Mutations in a nanobody designed against a cupin 2 barrel protein

The target is a bacterial cupin 2 conserved barrel domain-containing protein.

Target sequence: MKPTLVKKGETWIKRKKDKVVWEYNKGQFDKVDIAKTKVIGRYPEAGWAANKVSTMLYFLLSGSAILTLEAGEKFRMKSDDVFILPPNTWYSIDGKFEALMVCSPVWTSDQSIKKD

Starting nanobody, numbered sequentially along the chain: QVQLVETGGGLVQAGGSLRLSCVASGGTSRIDIIGWFRQAPGKERDFVAGIFWDSGETYYQDSVKGRFTISRDNAKNTVYLQMNSLKPEDTAVYYCKADLKRTLKRPIGGEVWGRGTLVTVSS

Backbone model:
Amino acid sequence: MKPTLVKKGETWIKRKKDKVVWEYNKGQFDKVDIAKTKVIGRYPEAGWAANKVSTMLYFLLSGSAILTLEAGEKFRMKSDDVFILPPNTWYSIDGKFEALMVCSPVWTSDQSIKKD
Amino acid sequence: QVQLVETGGGLVQAGGSLRLSCVASGGTSRIDIIGWFRQAPGKERDFVAGIFWDSGETYYQDSVKGRFTISRDNAKNTVYLQMNSLKPEDTAVYYCKADLKRTLKRPIGGEVWGRGTLVTVSS
Repeated sequence: MKPTLVKKGETWIKRKKDKVVWEYNKGQFDKVDIAKTKVIGRYPEAGWAANKVSTMLYFLLSGSAILTLEAGEKFRMKSDDVFILPPNTWYSIDGKFEALMVCSPVWTSDQSIKKD
Repeated sequence: QVQLVETGGGLVQAGGSLRLSCVASGGTSRIDIIGWFRQAPGKERDFVAGIFWDSGETYYQDSVKGRFTISRDNAKNTVYLQMNSLKPEDTAVYYCKADLKRTLKRPIGGEVWGRGTLVTVSS
């Protein structure tokens, strides 16, 4: 991989009911992934989510959120806070916030899992 | 290797319509998302519309929502951008782009760009 500038305008804008996502690593590099997201509400909408392989970080840029682990422990997040989710960690996140999401190795859809 | 070829650009009057086509070839089952970006003279290339290959879910830039429609012809491996109610600010080179699937077995998916097709909207 060569040194590369990725412009925001050249990212896909993935707009869902409760969030907007800008994805920057489109398969040029497999070591790390970064996306920006704007969220209102709970993710997942119901139940819990986890990643099978990647460690995911939420770096809050603005707003606030409560991150809840399946076992019940809750963490209040505000601007400049970071939450680190190792693989196979079931969680939900609920709030109104903007964040950078970093994954290592890169996020893939087949590793993303959900349950009720 | 996935290749993308755009056609359908041209000159059109404001308020008119135009349909762009992007023909995909070379392993189209690897496509995750495909769609359109545009670059006006002197400006950066910007997202216009996208469609997920498998689900058919569509996404639009706010400035084109309601005027542009992205669709796919399953039989022809072709993605269309129907552009209605065209405005002079829609004048740009329109590029087809595809991102390839990323999986645990193939985490480097890749991206592919077409060569572009010029759309000119006159007042």

All structures and binding effects described here are computed rather than measured, and they may be mistaken.

The first design mutates the nanobody's isoleucine 33 to phenylalanine, glutamate 57 to tyrosine, tyrosine 59 to isoleucine and arginine 102 to valine, and is predicted to lose much of its affinity. Originally, Ile33 in CDR1 rests against target Trp12, and Tyr59 in CDR2 lies along target Lys14, Arg15 and Lys16. Glu57 in CDR2 and Arg102 in CDR3 form salt bridges with target Lys16 and Asp33, respectively. Neither replacement can keep its salt bridge, but the variant has no reliable binding geometry, so the cause is unresolved. The starting sequence remains the best design so far.

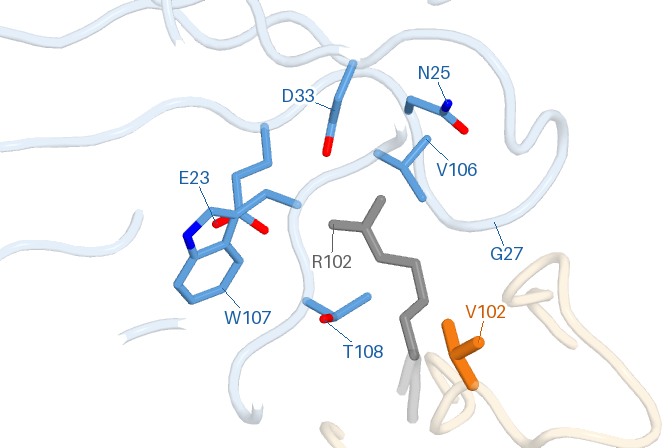
Arginine 102 to valine, overlaid on the earlier pose near target Asn25, Asp33 and Val106, with the old side chain gray, the new one orange and target residues blue. Dashes in these pictures mark polar contacts in a single prediction; the text goes by what most predictions agree on, which may be fewer bonds.

In silico, isoleucine 108 to valine should not alter affinity. This CDR3 residue lies against the target loop at Phe29 and Asp30, and the shorter valine keeps those contacts while also meeting Gln28. The extra carbon of isoleucine appears dispensable, and the mutation is not carried forward.

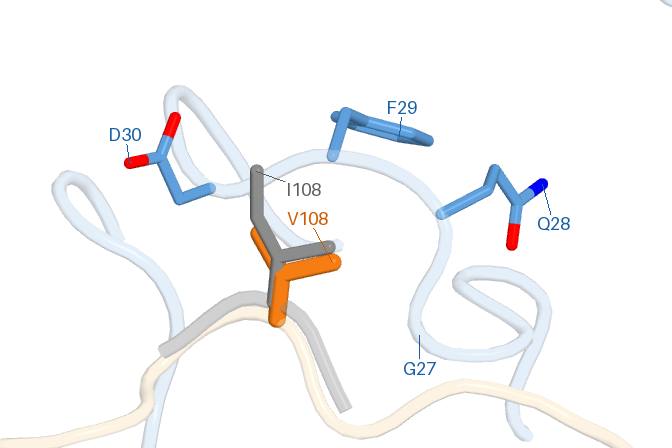
Isoleucine 108 to valine beside target Gln28, Phe29 and Asp30.

The predicted change in binding for tyrosine 59 to leucine is an increase. Where the tyrosine spans the target strand from Lys14 to Lys16, the leucine touches only Lys14. The hydrocarbon stem of a lysine is a reasonable partner for leucine, but the narrower footprint does not itself explain the gain. This becomes the best design so far.

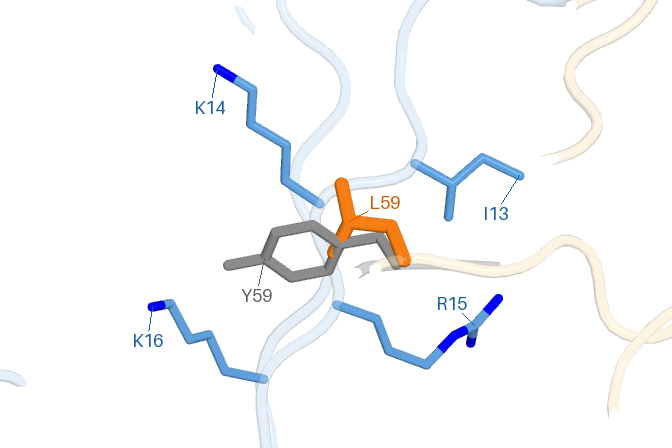
Tyrosine 59 to leucine beside target Lys14, Arg15 and Lys16.

The phenylalanine 52 to tyrosine variant is expected to keep the affinity of the best design so far. Phe52 in CDR2 leans on target Lys14, whereas the tyrosine only grazes it. The added hydroxyl finds no partner, and the looser contact seems to cost little. Phe52 is retained.

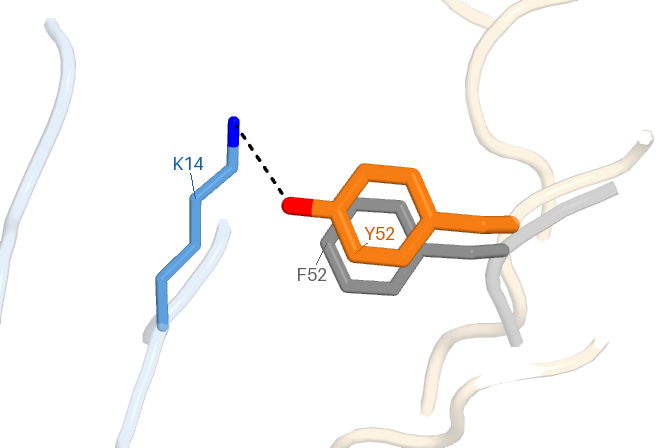
Phenylalanine 52 to tyrosine beside target Lys14.

In silico, combining leucine 59 to glycine, arginine 102 to proline, proline 107 to valine and glycine 110 to tryptophan should lower affinity sharply. Besides removing the side chains that meet target Lys14 and Asp33, the design changes CDR3 residues Pro107, which rests on target Asp30, and Gly110, whose backbone hydrogen-bonds to that of target Gly27. Moving a proline and replacing a glycine could reshape the loop, but no dependable complex is available to show this. The design is discarded.

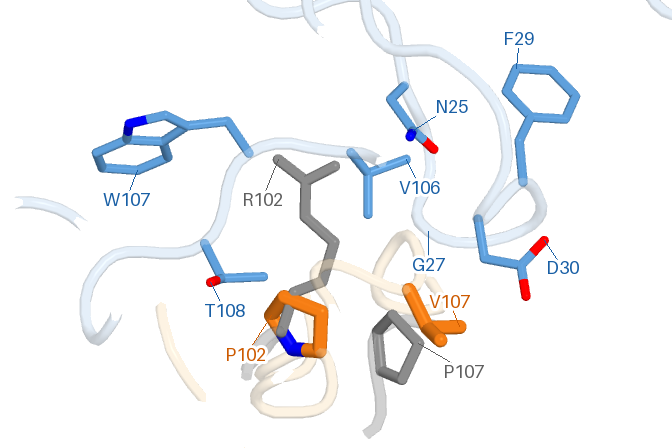
Arginine 102 to proline and proline 107 to valine, overlaid on the earlier pose near target Phe29, Asp30 and Val106.

For aspartate 99 to tryptophan, the predicted change in binding is a large decrease. Asp99 in CDR3 both touches and hydrogen-bonds to target Trp12, and without it the nanobody has no well-defined placement. A carboxylate is a good acceptor for an indole NH. Tryptophan cannot play that part, and it probably crowds a target residue already surrounded by the nanobody's Ile33, Phe37, Phe47 and Lys97. Asp99 stays.

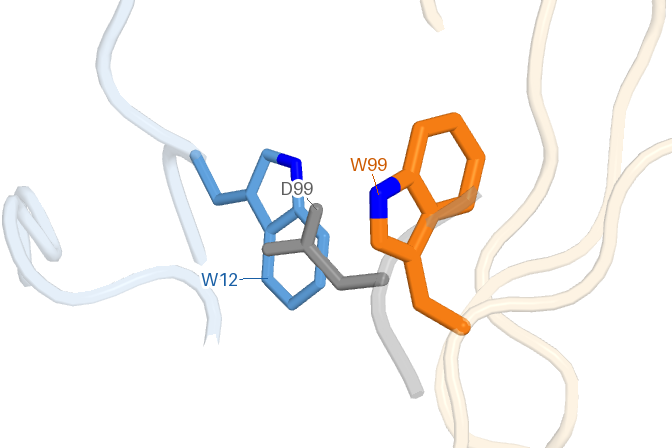
Aspartate 99 to tryptophan beside target Trp12.

The variant with isoleucine 34 to methionine, glutamate 57 to arginine and isoleucine 108 to glycine is predicted to bind about as well as the best design so far. Residue 34 in CDR1 is at the fringe of target Trp12 in both forms. Arg57 trades the salt bridge with target Lys16 for a hydrogen bond to the backbone of target Arg15, bringing positive charges close together. Gly108 gives up target Gln28 and Asp30 and only brushes Gly27, while the nanobody's Trp113 gains contact with target Glu10. Gains and losses may cancel, or these positions may simply be tolerant. None of the mutations is kept.

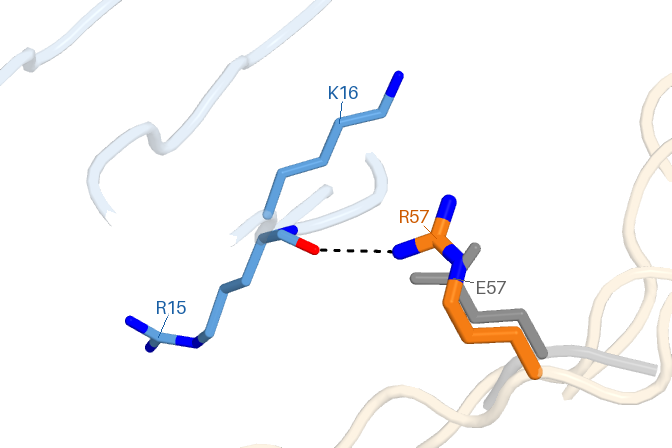
Glutamate 57 to arginine beside target Arg15 and Lys16.

In silico, isoleucine 33 to methionine, isoleucine 34 to leucine, glycine 50 to asparagine and glycine 110 to arginine together should lower affinity greatly. Ile33, Ile34 and CDR2 residue Gly50 all border target Trp12, while Gly110 bonds to the backbone of target Gly27. Side chains in place of the glycines may obstruct these close approaches, although the variant's placement is too uncertain to tell. The design is set aside.

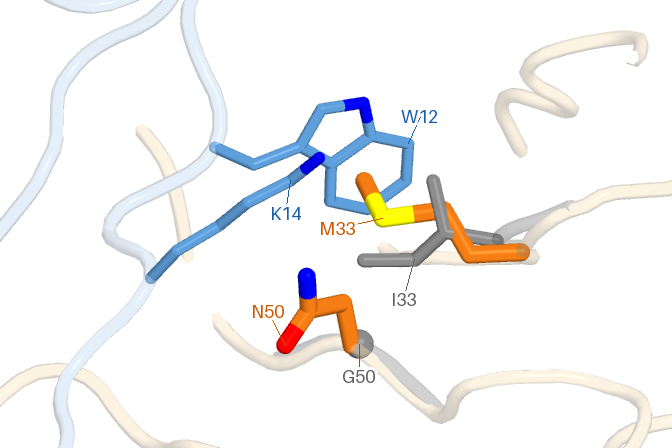
Isoleucine 33 to methionine and glycine 50 to asparagine, overlaid on the earlier pose near target Trp12 and Lys14.

The computed change in binding for phenylalanine 52 to glutamate, leucine 59 to histidine and leucine 104 to isoleucine is an increase. Glu52 exchanges contact with target Lys14 for a salt bridge to Lys16, against which the nanobody's Glu57 now also settles. His59 keeps the contact with target Lys14 and adds a hydrogen bond to the backbone of target Arg15, and the nanobody's Tyr60 bonds to Arg15 through its own backbone. In CDR3, Ile104 preserves the leucine's contacts with target Val53, Asp110 and Gln111, including the backbone hydrogen bond to Asp110. The nanobody's Lys97 loses its hydrogen bond to the backbone of target Glu10. Acidic and polar groups plausibly suit this basic target strand, though no single mutation can be credited. All three enter the best design so far.

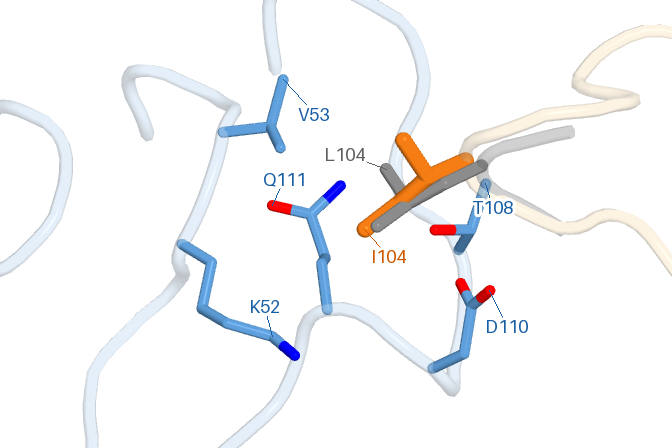
Leucine 104 to isoleucine beside target Val53, Asp110 and Gln111.

The proline 107 to aspartate variant is predicted to lose affinity. Pro107 sits against target Asp30, whereas the aspartate makes no lasting contact. Nearby, Ile108 leaves target Gln28 and Asp30, and Gly110 loses its backbone bond to target Gly27, although Arg102 picks up target Val106. Repulsion from target Asp30 and the loss of proline's rigidity may both loosen this stretch of CDR3. Pro107 is retained.

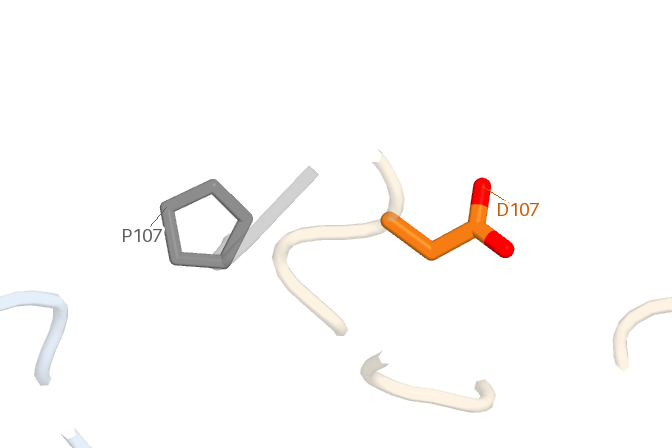
Proline 107 to aspartate, with the earlier nanobody overlaid on the new pose and no target residue near enough to draw.

In silico, isoleucine 33 to valine, isoleucine 104 to phenylalanine and glycine 109 to tyrosine should together weaken binding severely. The design shortens a side chain touching target Trp12, enlarges the one beside target Val53, and adds a ring where the CDR3 backbone bonds to target Gly27. Crowding in CDR3 is plausible, but no credible arrangement of the complex emerges to confirm it. The mutations are dropped.

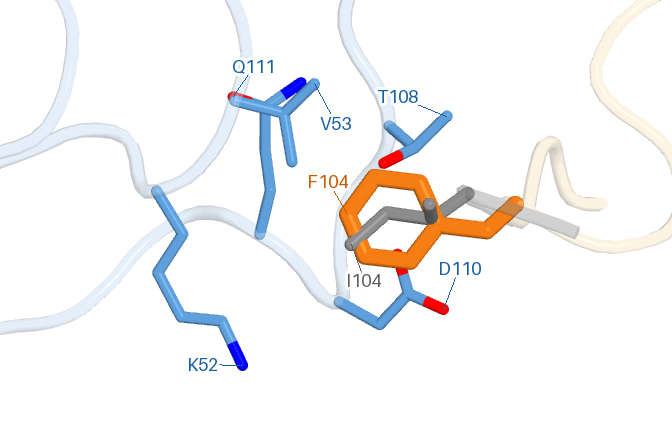
Isoleucine 104 to phenylalanine beside target Val53, Asp110 and Gln111.

For leucine 100 to phenylalanine, essentially no change in binding is predicted. Although this position lies in CDR3 next to Asp99, neither side chain engages the target consistently, so the larger ring appears to add nothing to the interface. Leu100 stays.

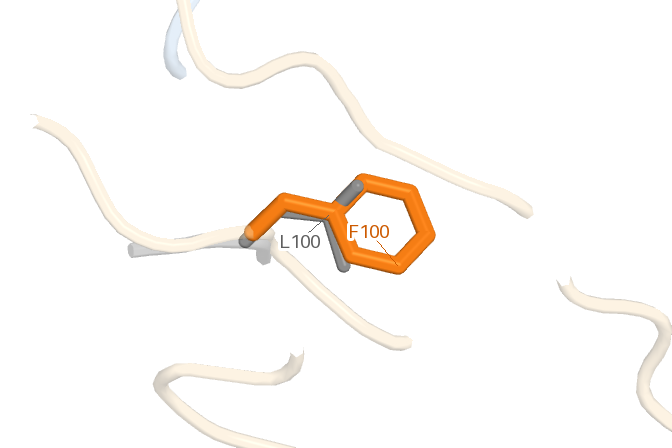
Leucine 100 to phenylalanine, with no target residue near enough to draw.

The variant with histidine 59 to isoleucine, lysine 97 to threonine, isoleucine 104 to arginine and glutamate 111 to tyrosine is expected to lose a great deal of affinity. Isoleucine cannot reproduce the side-chain hydrogen bonding of His59, threonine has less reach toward target Trp12, and tyrosine removes a CDR3 acid beside target Lys26. Arginine places a charge where Ile104 meets target Val53, close to target Lys52. With no trustworthy model of the complex, these liabilities cannot be separated, and the design is discarded.

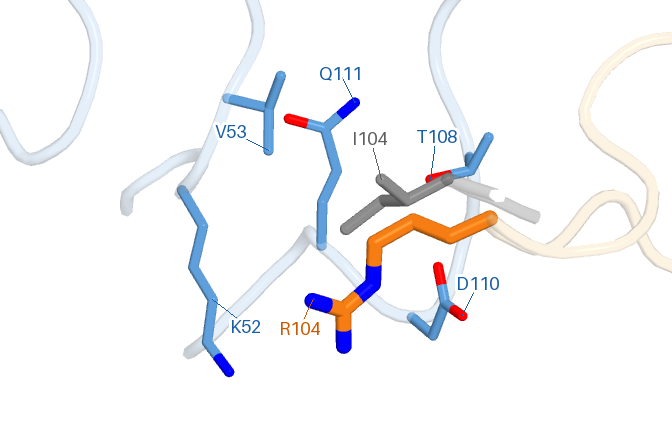
Isoleucine 104 to arginine beside target Lys52, Val53 and Asp110.

In silico, glutamate 57 to tyrosine on its own should leave affinity about the same. The glutamate lies against target Lys16 and forms a salt bridge with it, while the tyrosine makes only glancing contact. As with the earlier arginine, that salt bridge appears expendable, and here the nanobody's Glu52 is also available to pair with the lysine. Glu57 is kept.

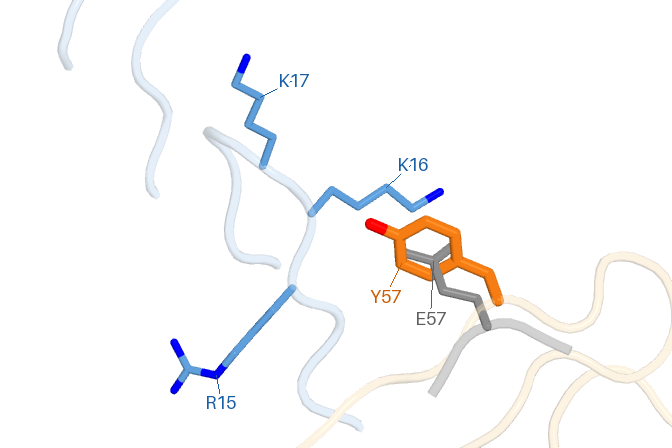
Glutamate 57 to tyrosine beside target Arg15, Lys16 and Lys17.

For glycine 50 to serine, arginine 102 to tyrosine, threonine 103 to valine and isoleucine 108 to leucine, the predicted change in binding is a large decrease. Beforehand, Gly50 skirts target Trp12, Arg102 touches target Asn25 and pairs with Asp33, Thr103 meets target Asp110, and Ile108 meets target Gln28 and Asp30. The variant finds no convincing position on the target. Earlier designs altering Gly50 or Arg102 fared similarly, which casts suspicion on both positions without isolating either. The best design so far is unchanged.

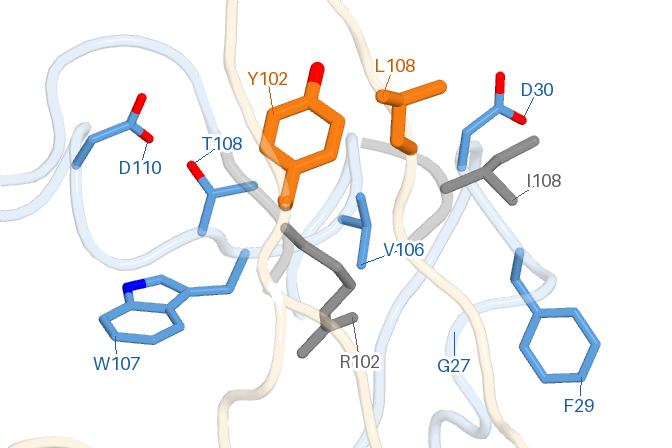
Arginine 102 to tyrosine and isoleucine 108 to leucine, overlaid on the earlier pose near target Asp30, Val106 and Asp110.

The variant with threonine 28 to valine, aspartate 32 to alanine, lysine 97 to arginine and glutamate 111 to aspartate is predicted to gain affinity. The CDR1 positions, 28 and 32, have no persistent target contact before or after. Arg97 stays against target Trp12 and restores the hydrogen bond to the backbone of target Glu10, perhaps through the reach of its guanidinium group. Asp111 stays beside target Lys26 and adds a hydrogen bond to target Gln28. These bonds are the likeliest explanation, although the mutations are not tested separately. All four pass into the best design so far.

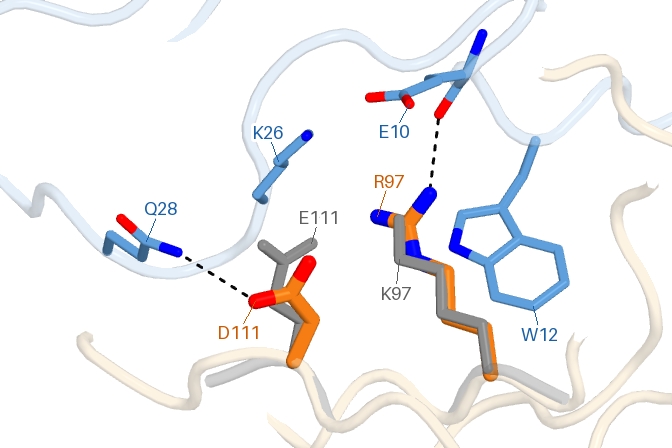
Lysine 97 to arginine and glutamate 111 to aspartate beside target Glu10, Trp12, Lys26 and Gln28.

In silico, glycine 109 to proline should lower affinity sharply. The backbone hydrogen bond between Gly109 and target Gly27 gives way to a faint contact. Ile108 now touches target Gly27, but Pro107 leaves target Asp30 and Asp111 loses its bond to target Gln28. Proline has no amide hydrogen and restricts the backbone, so it probably prevents CDR3 from following this target loop. Gly109 stays.

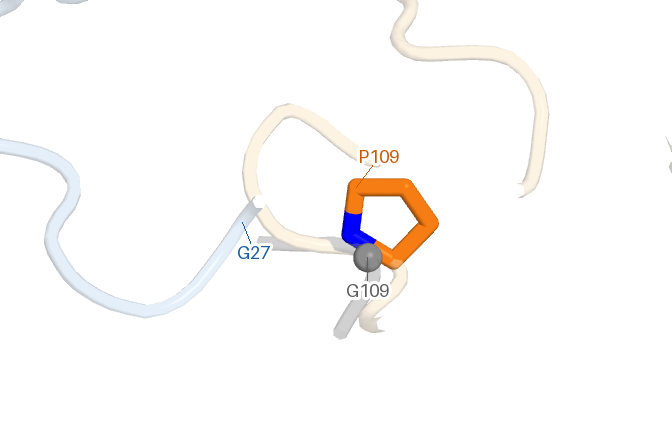
Glycine 109 to proline beside target Gly27.

The computed change in binding for arginine 97 to lysine, threonine 103 to arginine, isoleucine 104 to valine and isoleucine 108 to glycine is a large decrease. Lys97 keeps the contacts with target Glu10 and Trp12 but approaches the like charge of target Lys26. Arg103 and Val104 disengage from the patch formed by target Val53, Asp110 and Gln111, and Gly108 merely grazes target Gly27. Gly110 shifts its backbone bond from target Gly27 to Lys26, and Asp111 loses its bond to target Gln28. Since Gly108 is tolerated in an earlier design, the release of residues 103 and 104 may matter more. The design is not kept.

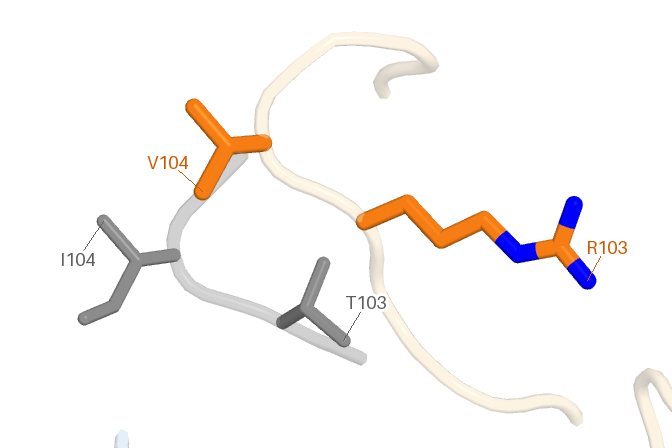
Isoleucine 104 to valine and threonine 103 to arginine, with the earlier nanobody overlaid on the new pose and no target residue near enough to draw.

The variant with glutamate 57 to tyrosine, arginine 97 to lysine, isoleucine 104 to valine and aspartate 111 to asparagine is predicted to lose affinity. Tyr57 touches target Lys16 without a salt bridge, and Lys97 keeps target Trp12 but loses the bond to Glu10. Val104 retains target Val53 and the backbone bond to Asp110, but no longer fits closely against Asp110 and Gln111. Asn111 bonds to the backbone of target Lys26 instead of to Gln28. Because Tyr57 alone is neutral in an earlier design, the cost probably lies among the CDR3 mutations. None is carried forward.

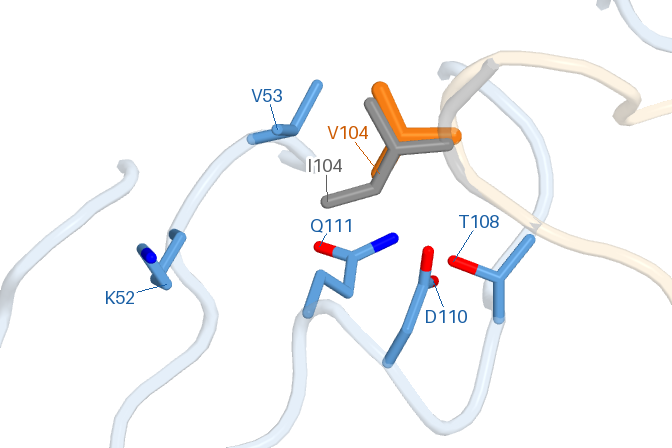
Isoleucine 104 to valine beside target Val53, Asp110 and Gln111.

The best design overall carries Val28, Ala32, Glu52, His59, Arg97, Ile104 and Asp111. It is predicted to bind far better than the starting nanobody, with moderate confidence in the modelled interface.

Final sequence: QVQLVETGGGLVQAGGSLRLSCVASGGVSRIAIIGWFRQAPGKERDFVAGIEWDSGETHYQDSVKGRFTISRDNAKNTVYLQMNSLKPEDTAVYYCRADLKRTIKRPIGGDVWGRGTLVTVSS

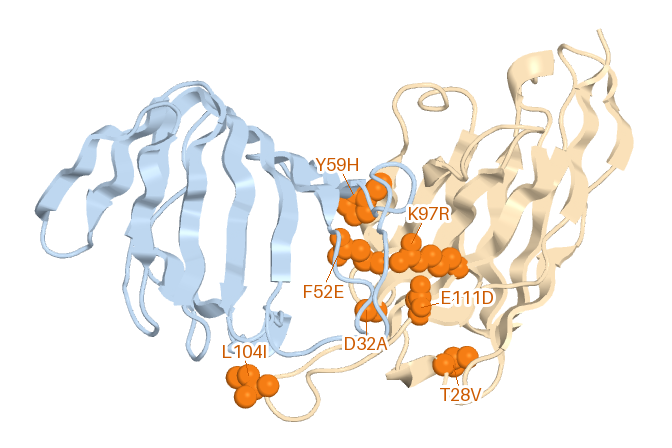
The final complex, with the target pale blue, the nanobody pale orange and side chains that differ from the start as orange spheres.

The predictions favor a binder that surrounds target Trp12 with hydrophobic Ile33, Phe37 and Phe47, a small hydrogen-bond acceptor at Asp99, and an arginine at 97 that also reaches the backbone of target Glu10. Framework residues Glu44, Arg45 and Asp62 pair with target Lys7, Glu10 and Arg15, although they are never varied. Along the target's basic strand, the favored combination is an acid at 52 and histidine at 59, where leucine also outperforms tyrosine. In CDR3, the predictions favor arginine at 102 for target Asp33, threonine at 103, and leucine or isoleucine at 104 for the patch around target Val53. They also favor Pro107, Gly109, Gly110 and Asp111, which follow the target loop from Lys26 to Asp30.

Binder positions 57, 100 and 108 appear comparatively forgiving. The clearest mutations to avoid are tryptophan at 99, aspartate at 107 and proline at 109. Replacing Ile33, Gly50, Arg102 or Gly110, or putting valine, phenylalanine or arginine at 104, also accompanies predicted losses, but only in combination with other mutations.